Antibody recognition of a bacterial nucleotidyltransferase domain protein

A helical surface that exposes methionine and aromatic side chains beside charged ones poses a mixed chemical problem: a binder must cover the nonpolar groups without stranding the charges away from water or a partner. The site considered here belonged to a bacterial polymerase beta nucleotidyltransferase domain-containing protein, and the binders were a ranked series of antibody Fv variants. All structures and binding effects were inferred by computation, and none was measured.

Target sequence: MRIMSQDIRAYLSESMQSDLNKVLSVLEKYDAEKVIVYGSVARGDYKDESDLDICVEGLDNEYFFMALAECMMASEHSVSMTDMSNASGYFRERILRKGKTVYERNRFEKRSGIRAGESEQSV

Starting Fv: VH: QVQLVQSGAEVKKPGSSVKVSCKASGYTSTDYLMNWVRQAPGQGLEYLGIIIAKYGKANYNEKFKGRVTITADKSTSTAYMELSSLRSEDTAVYYCARDIIGRDDPGPGLDVWGQGTMVTVSS VL: DVVMTQSPLSLPVTLGQPASISCRSSQSLVDSDGKTYLYWFQQRPGQSPRRLIYQVSNRASGVPDRFSGSGSGTDFTLKISRVEAEDVGVYYCMQSKKLPLTFGQGTKLEIK

Co-folded model of the target and the binder:
């Protein structure tokens, strides 16, 4: 497991760092490939009521609902999560330019057999 | 301590719809998961679906997809389940059940149950 | 869907004697976090279900210590060490590893 050197943890409060760690543990459980923090937490100008804004890559669609549910339940801060595959336009560009990668799975290994969530979200 | 109070019993004709409400009473968080389960007379428990109240996102048991709609109103701490195109085999007690906020059991555990709402579908 | 199979479906028991209920899942309930997502519920006559056991063996708050859960993988057991009159009702196992959540058929416990 490799975490990018752009470590925002240097300026996170203890409570936000704890919540981020819990969210990362959930997303690792569901075999996500990469997790990017964006928004005010990534900038360092967040407030207590600010969302922890997360973009995830490589999360199998069937797990997304349960991964989101568990992240929300694990964090005292509100969590906002999106899949990079659903991001487009300026939103996607902003995440790629200004987001901070906080987790990235080893590219030689793909985890399987973790808890399956549902993959058929109704449109 | 949280209690879940459901709307009253209903008698419906085949082909109509029913909407059951479930309100949390007592002191509770506004971020929650609400599950819906039913039980036909003399039968076992059958899962309908779940909602992540913060996002209004629901996941439905495929058996009921297209007939079940689950929604939530955070301002009133009330969740709703609507079942359409009612048939006689939909006669059942309908329960809401939610998790109490905690981190020692990460998935839906159905900690707290409502009193049940009897829905009778008769010709 | 994960299929949950209980046995027996009807369990007559003499007061004060032990009772045992089996639950088997069609696939492993162990997840990569090392936890096993198997739960037991009790439904007394005329009442809503209530949770007895979470994650195989942990008693929910207020559940007497005569109730215990055990098992691993796909094979689970709920035991009542000494049945009391208040234990009459239907017992369900449930898995919470995959949506939709699924229940066993129920075991009706009765006093002989």
């Amino acid at each position: 497991m490799r975490i990018m050197s752009q470590d925002i943890r240097a300026y996170l409060s203890e409570s936000m760092q704890s919540d981020l760690n819990k969210v990362l543990s959930v997303l690792e459980k569901y075999d996500a490939e990469k997790v990017i923090v964006y928004g005010s937490v990534a900038r360092g100008d967040y407030k207590d009521e600010s969302d922890l804004d997360i973009c995830v890559e490589g999360l199998d669609n069937e797990y997304f609902f349960m991964a989101l549910a568990e992240c929300m339940m694990a964090s005292e801060h509100s969590v906002s999560m999106t899949d990079m595959s659903n991001a487009s336009g300026y939103f996607r560009e902003r995440i790629l330019r200004k987001g901070k990668t906080v987790y990235e799975r080893n590219r030689f290994e793909k985890r399987s057999g973790i808890r399956a969530g549902e993959s058929e979200q109704s449109v | 301590q949280v209690q879940l109070v459901q709307s009253g019993a209903e008698v419906k004709k085949p082909g109509s719809s029913v909407k059951v409400s479930c309100k949390a009473s007592g002191y509770t968080s506004t971020d929650y998961l609400m599950n819906w389960v039913r039980q036909a007379p003399g039968q076992g428990l059958e899962y309908l679906g779940i909602i992540i109240a913060k996002y209004g996102k629901a996941n439905y048991n495929e058996k009921f997809k297209g007939r079940v709609t689950i929604t939530a109103d955070k301002s009133t701490s009330t969740a709703y389940m609507e079942l359409s195109s009612l048939r006689s085999e939909d006669t059942a007690v309908y329960y809401c059940a939610r998790d109490i906020i905690g981190r020692d059991d990460p998935g839906p555990g159905l900690d707290v149950w409502g009193q049940g709402t009897m829905v009778t579908v008769s010709s | 869907d994960v299929v949950m199979t209980q046995s027996p479906l009807s369990l007559p028991v003499t007061l004060g004697q032990p009772a045992s209920i089996s639950c088997r899942s069609s696939q492993s309930l162990v997840d990569s976090d090392g936890k096993t997502y198997l739960y037991w519920f009790q439904q007394r006559p005329g009442q809503s279900p209530r949770r007895l056991i979470y994650q195989v063996s942990n008693r929910a708050s207020g559940v007497p210590d005569r109730f215990s859960g055990s098992g691993s993988g796909t094979d689970f057991t709920l035991k009542i060490s000494r049945v009391e009159a208040e234990d009459v009702g239907v017992y369900y196992c449930m898995q919470s590893k995959k949506l939709p959540l699924t229940f066993g058929q129920g075991t009706k416990l009765e006093i002989k």

Numbering is sequential along each chain. Antibody residues are marked VH or VL, and all others belong to the target. At the start, VH Leu33, VH Ile50, VH Ile52 and VL Leu99 lay against the helical stretch from Phe65 to Met73, while the first VL loop gathered around Lys29. Each candidate was compared with the template, the best design up to that point.

VH Tyr55Ile/Gly107Ile gave a large predicted gain and became the template. VH Tyr55 had touched Leu68 and hydrogen-bonded to the backbone of Val79 and Ser80. In a shifted pose, its replacement rested on Met72, while VH Ile107 reached Glu70 and Met73, where glycine had made no lasting contact. Added nonpolar packing probably outweighed the loss of hydrogen bonds and salt bridges, although neither change was tested alone.

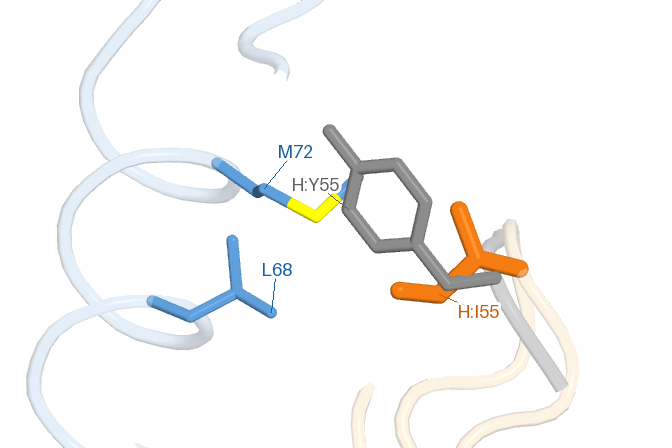
VH Tyr55Ile near Leu68 and Met72, with the earlier binder superposed on the new pose, the old side chain gray, the new one orange and target residues blue. Dashes in these pictures mark polar contacts in a single prediction; the discussion ignores those that don't recur across predictions.

VH Ile52Val was predicted to weaken binding greatly. The isoleucine had spanned Phe65, Leu68 and Ala69, and with valine the complex could not be modelled reliably. The single carbon removed may have been needed to fill the space among them.

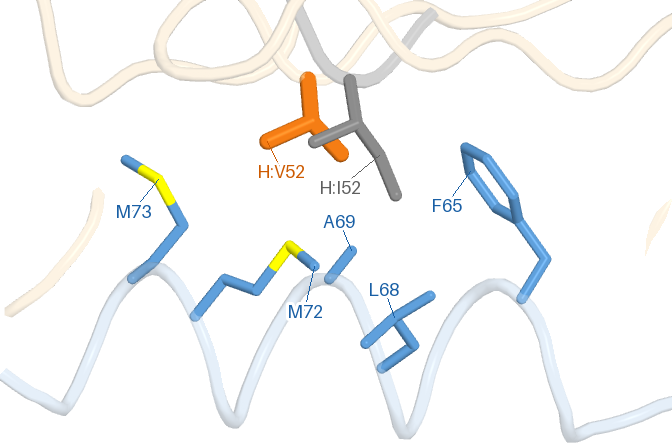
VH Ile52Val beside Phe65, Leu68 and Ala69.

VH Ile50Thr/VL Ser32Arg brought a large predicted loss. Threonine still met Phe65, and arginine replaced a hydrogen bond to the Lys29 backbone with a salt bridge to target Asp31, but VH Leu33 and VH Ile107 both lost Met73. That loss, or a hydroxyl placed near the phenyl ring, may have cost more than the ion pair returned.

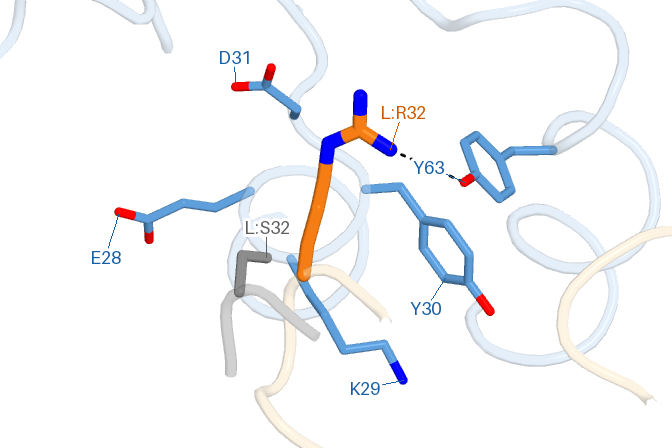
VL Ser32Arg near target Lys29 and Asp31.

VH Asp31Asn was predicted to be helpful and was carried forward. Aspartate had only grazed Met73, whereas asparagine lay against it and hydrogen-bonded to the Met72 backbone. An amide can donate a hydrogen bond to a backbone carbonyl and a carboxylate cannot, which plausibly explained the gain. Elsewhere, VL Lys98 came into contact with Glu62.

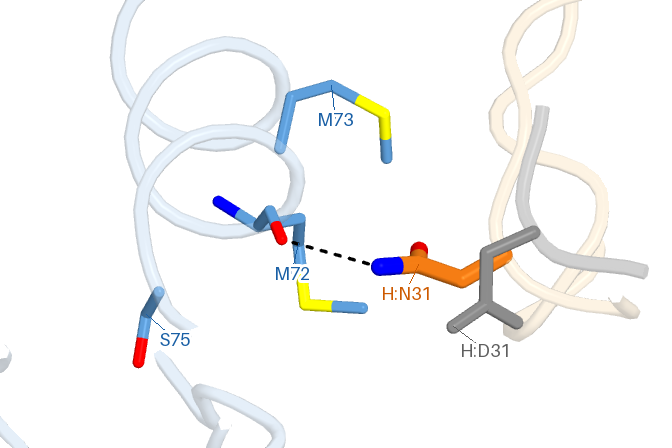
VH Asp31Asn beside Met72, Met73 and Ser75.

With VH Leu33Tyr/Lys57Ile, predicted binding fell sharply. The leucine had covered Ala69 and Met73, and the lysine had lain along Phe65 and Leu68. No dependable pose emerged, so crowding by the larger tyrosine remained a conjecture.

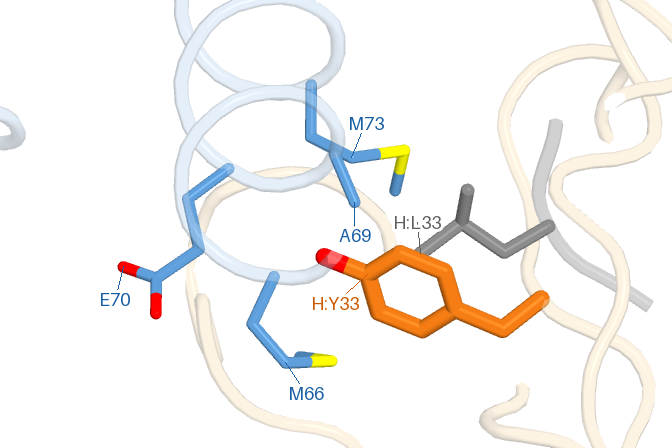
VH Leu33Tyr among Met66, Ala69, Glu70 and Met73.

VH Leu33His/VL Thr36Ser was predicted to be very harmful. The binding geometry was again uncertain. Since VL Thr36 had made no persistent target contact, the likelier cause was the polar ring replacing leucine over Ala69 and Met73.

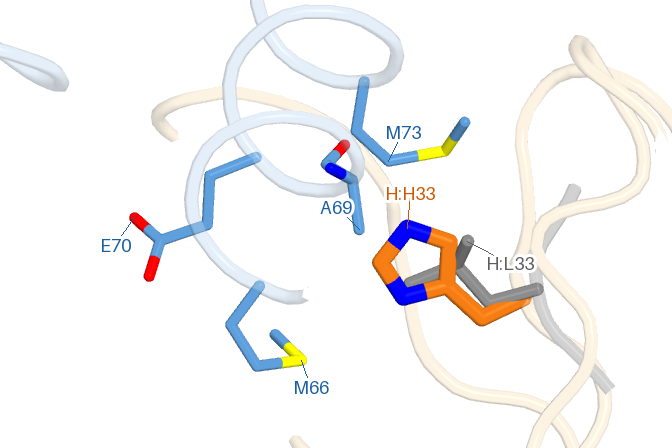
VH Leu33His near Ala69 and Met73, with the candidate superposed on the template's pose.

For VL Ser28Phe/Leu99Ile, the result was a large predicted loss. VL position 28 stayed clear of the target, and VL Ile99 touched Phe65 and Met66 as leucine had, but the pose moved and VL Lys98 left Glu62. Branching nearer the backbone may have altered the fit, though the contacts hardly explained so large an effect.

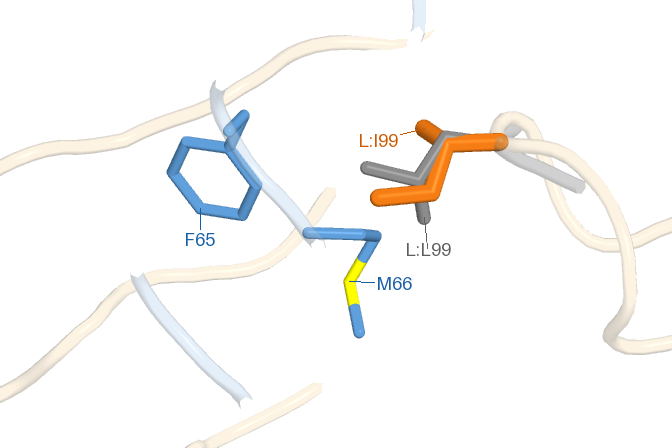
VL Leu99Ile beside Phe65 and Met66.

VH Lys57Ile/VL Asp31His was predicted to strengthen binding, and both changes entered the template. VH Ile57 kept Phe65 but gave up Leu68. VL His31 lay against Lys29, Tyr30 and Tyr63, whereas aspartate had scarcely reached Lys29. Nearby, VL Ser32 moved its hydrogen bond to target Asp31, and VL Asp33 lost its salt bridge to Lys29. An imidazole plausibly suited the tyrosine rings, although the credit could not be divided. The acceptance of VH Ile57 also cast suspicion on VH Tyr33 in their earlier pairing.

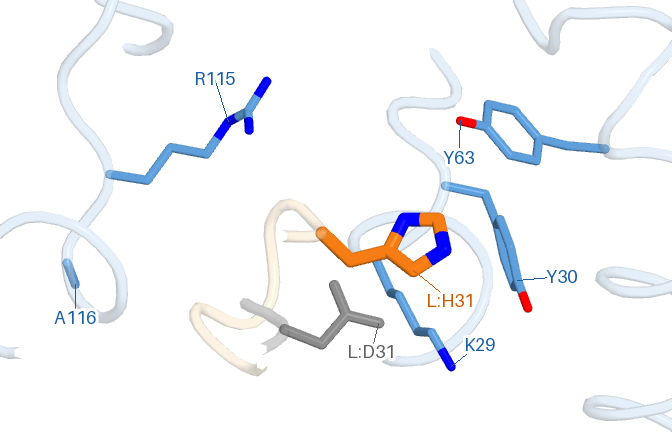
VL Asp31His near Lys29, Tyr30 and Tyr63.

VH Asn59Arg weakened predicted binding substantially. Arginine touched Phe65 just as asparagine had, but the pose changed. A long, charged side chain may have been hard to accommodate there, though the contacts themselves showed no clear cause.

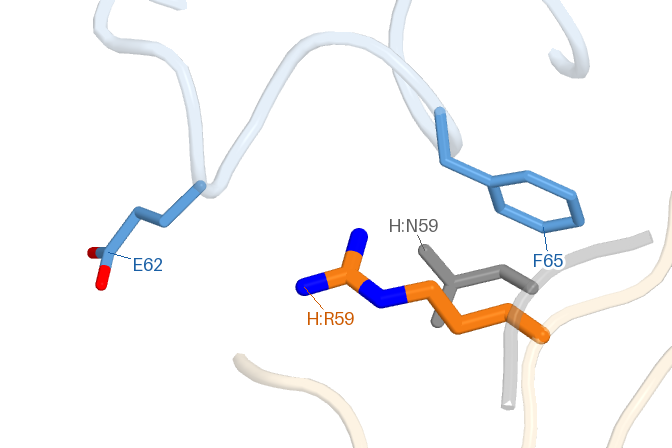
VH Asn59Arg beside Glu62 and Phe65.

VH Asp99Glu/VL Lys98Pro produced a large predicted loss. Neither acid at VH position 99 steadily engaged the target. Proline kept the contact with Tyr63 but forfeited lysine's packing and salt bridge with Glu62. The Fv resettled, drawing VH Pro108 off Met66, and a new salt bridge from VL Lys97 to Glu70 apparently did not compensate.

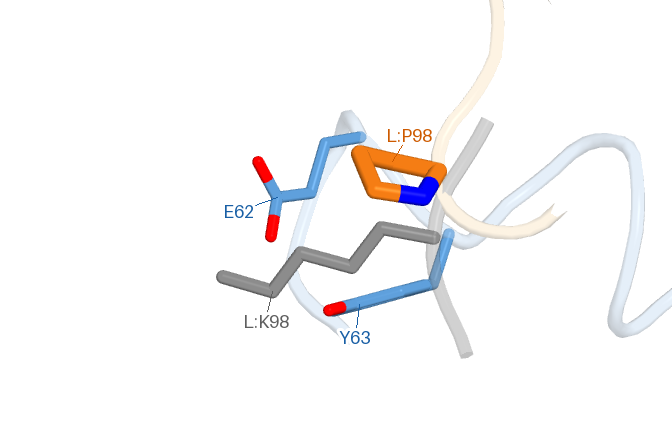
VL Lys98Pro beside Glu62 and Tyr63.

VL Ser32Trp was predicted to be harmless but of no clear benefit, so the template kept serine. The indole gave up the hydrogen bond to target Asp31 and spread over that residue, Lys29, Tyr30 and Tyr63. VL Asp33 regained its salt bridge, while VL His31 and VL Tyr37 lost their packing against Lys29. These exchanges seemed to cancel.

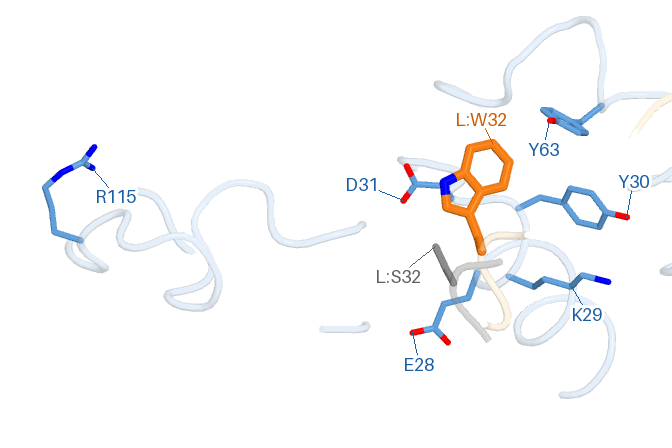
VL Ser32Trp among target Lys29, Tyr30, Asp31 and Tyr63.

VH Leu33Phe/VL Thr36Ile was predicted to weaken binding severely. VL position 36 remained outside the interface. Phenylalanine added Met66 to leucine's partners, but VH Asn31 lost its hydrogen bond to Met72 and VH Ile52 lost Leu68. The ring appeared to gain contact at its neighbours' expense.

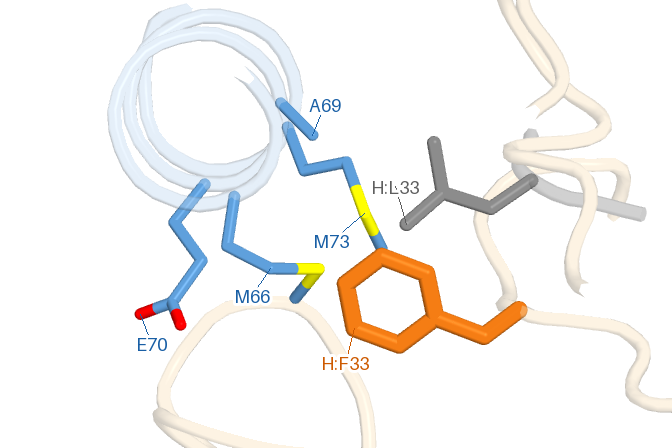
VH Leu33Phe near Met66, Ala69 and Met73.

VL Ser32His/Leu99Phe led to a predicted loss. Histidine touched target Lys29 and Asp31 without serine's hydrogen bond, and phenylalanine did not maintain leucine's contacts with Phe65 and Met66. Because VL position 32 had tolerated tryptophan, the missing leucine was the more probable cause.

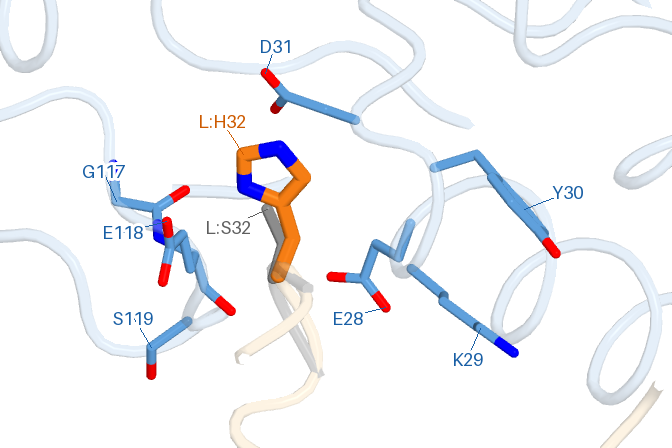
VL Ser32His near target Lys29 and Asp31.

For VH Leu33Trp/Pro108Gly, predicted binding was far weaker. In an altered pose, tryptophan met Met66 instead of Ala69 and Met73, and glycine lost proline's contact with Met66. VH Asn31, VH Ile52 and VH Ile107 each lost an interaction as well. Both the bulky indole and a more flexible loop could have contributed.

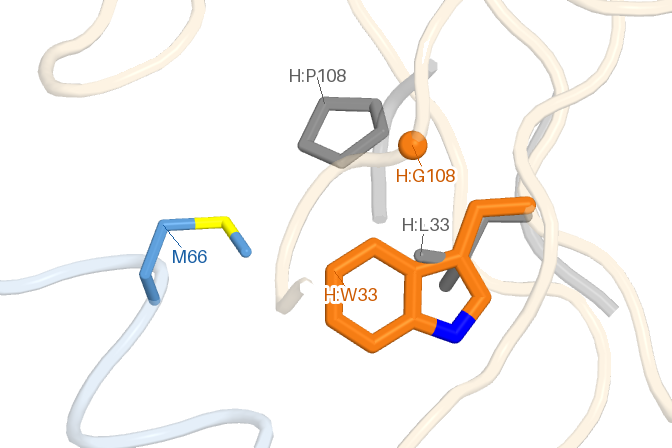
VH Leu33Trp/Pro108Gly near Met66, with the earlier binder superposed on the new pose.

VH Asn31Asp/Leu33His was predicted to be strongly harmful. Aspartate retained neither the hydrogen bond to Met72 nor the contact with Met73, and histidine merely brushed Met66. As the pose shifted, VH Ile55 and VH Ile57 reached Ala69, apparently too little to replace the packing lost along the helix.

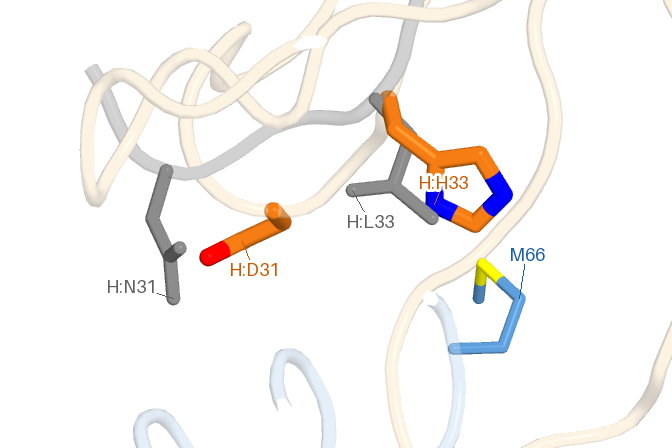
VH Asn31Asp/Leu33His with target Met66, the earlier binder superposed on the new pose.

The best design overall combined VH Asp31Asn/Tyr55Ile/Lys57Ile/Gly107Ile with VL Asp31His. It showed a large predicted gain over the start, and its interface was modelled with confidence.

Final Fv: VH: QVQLVQSGAEVKKPGSSVKVSCKASGYTSTNYLMNWVRQAPGQGLEYLGIIIAKIGIANYNEKFKGRVTITADKSTSTAYMELSSLRSEDTAVYYCARDIIGRDDPIPGLDVWGQGTMVTVSS VL: DVVMTQSPLSLPVTLGQPASISCRSSQSLVHSDGKTYLYWFQQRPGQSPRRLIYQVSNRASGVPDRFSGSGSGTDFTLKISRVEAEDVGVYYCMQSKKLPLTFGQGTKLEIK

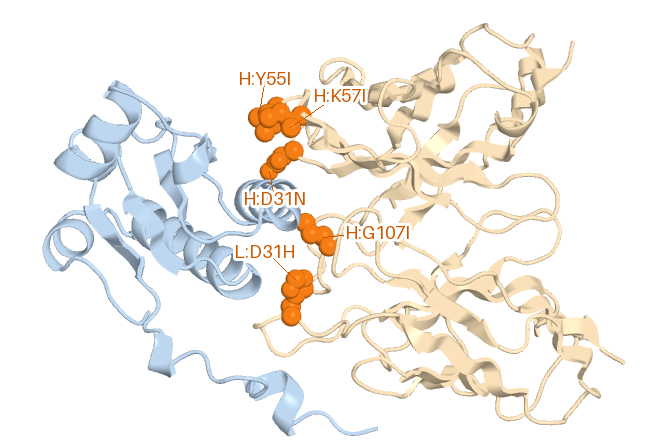
The whole final complex, with the target pale blue, the binder pale orange and side chains that differ from the start as orange spheres.

The predictions favoured closely fitted aliphatic side chains over the helix from Phe65 to Met73: leucine at VH 33 and VL 99, isoleucine at VH 50, 52, 55, 57 and 107, and proline at VH 108. Only VH Ile52 among these was tested alone, so the other preferences rested on paired changes. Around this core they favoured an amide at VH 31 for the Met72 backbone, histidine at VL 31 beside Tyr30 and Tyr63, and lysine at VL 98 opposite Glu62, the latter two also inferred from pairs. VL 32 accepted either serine or tryptophan.

The predictions argued against shortening VH Ile52, placing arginine at VH 59 or reshaping VL Leu99, and every candidate with an aromatic ring at VH 33 fared much worse. A larger side chain or an extra salt bridge offered no predicted advantage when it came at the expense of the fit along the helix.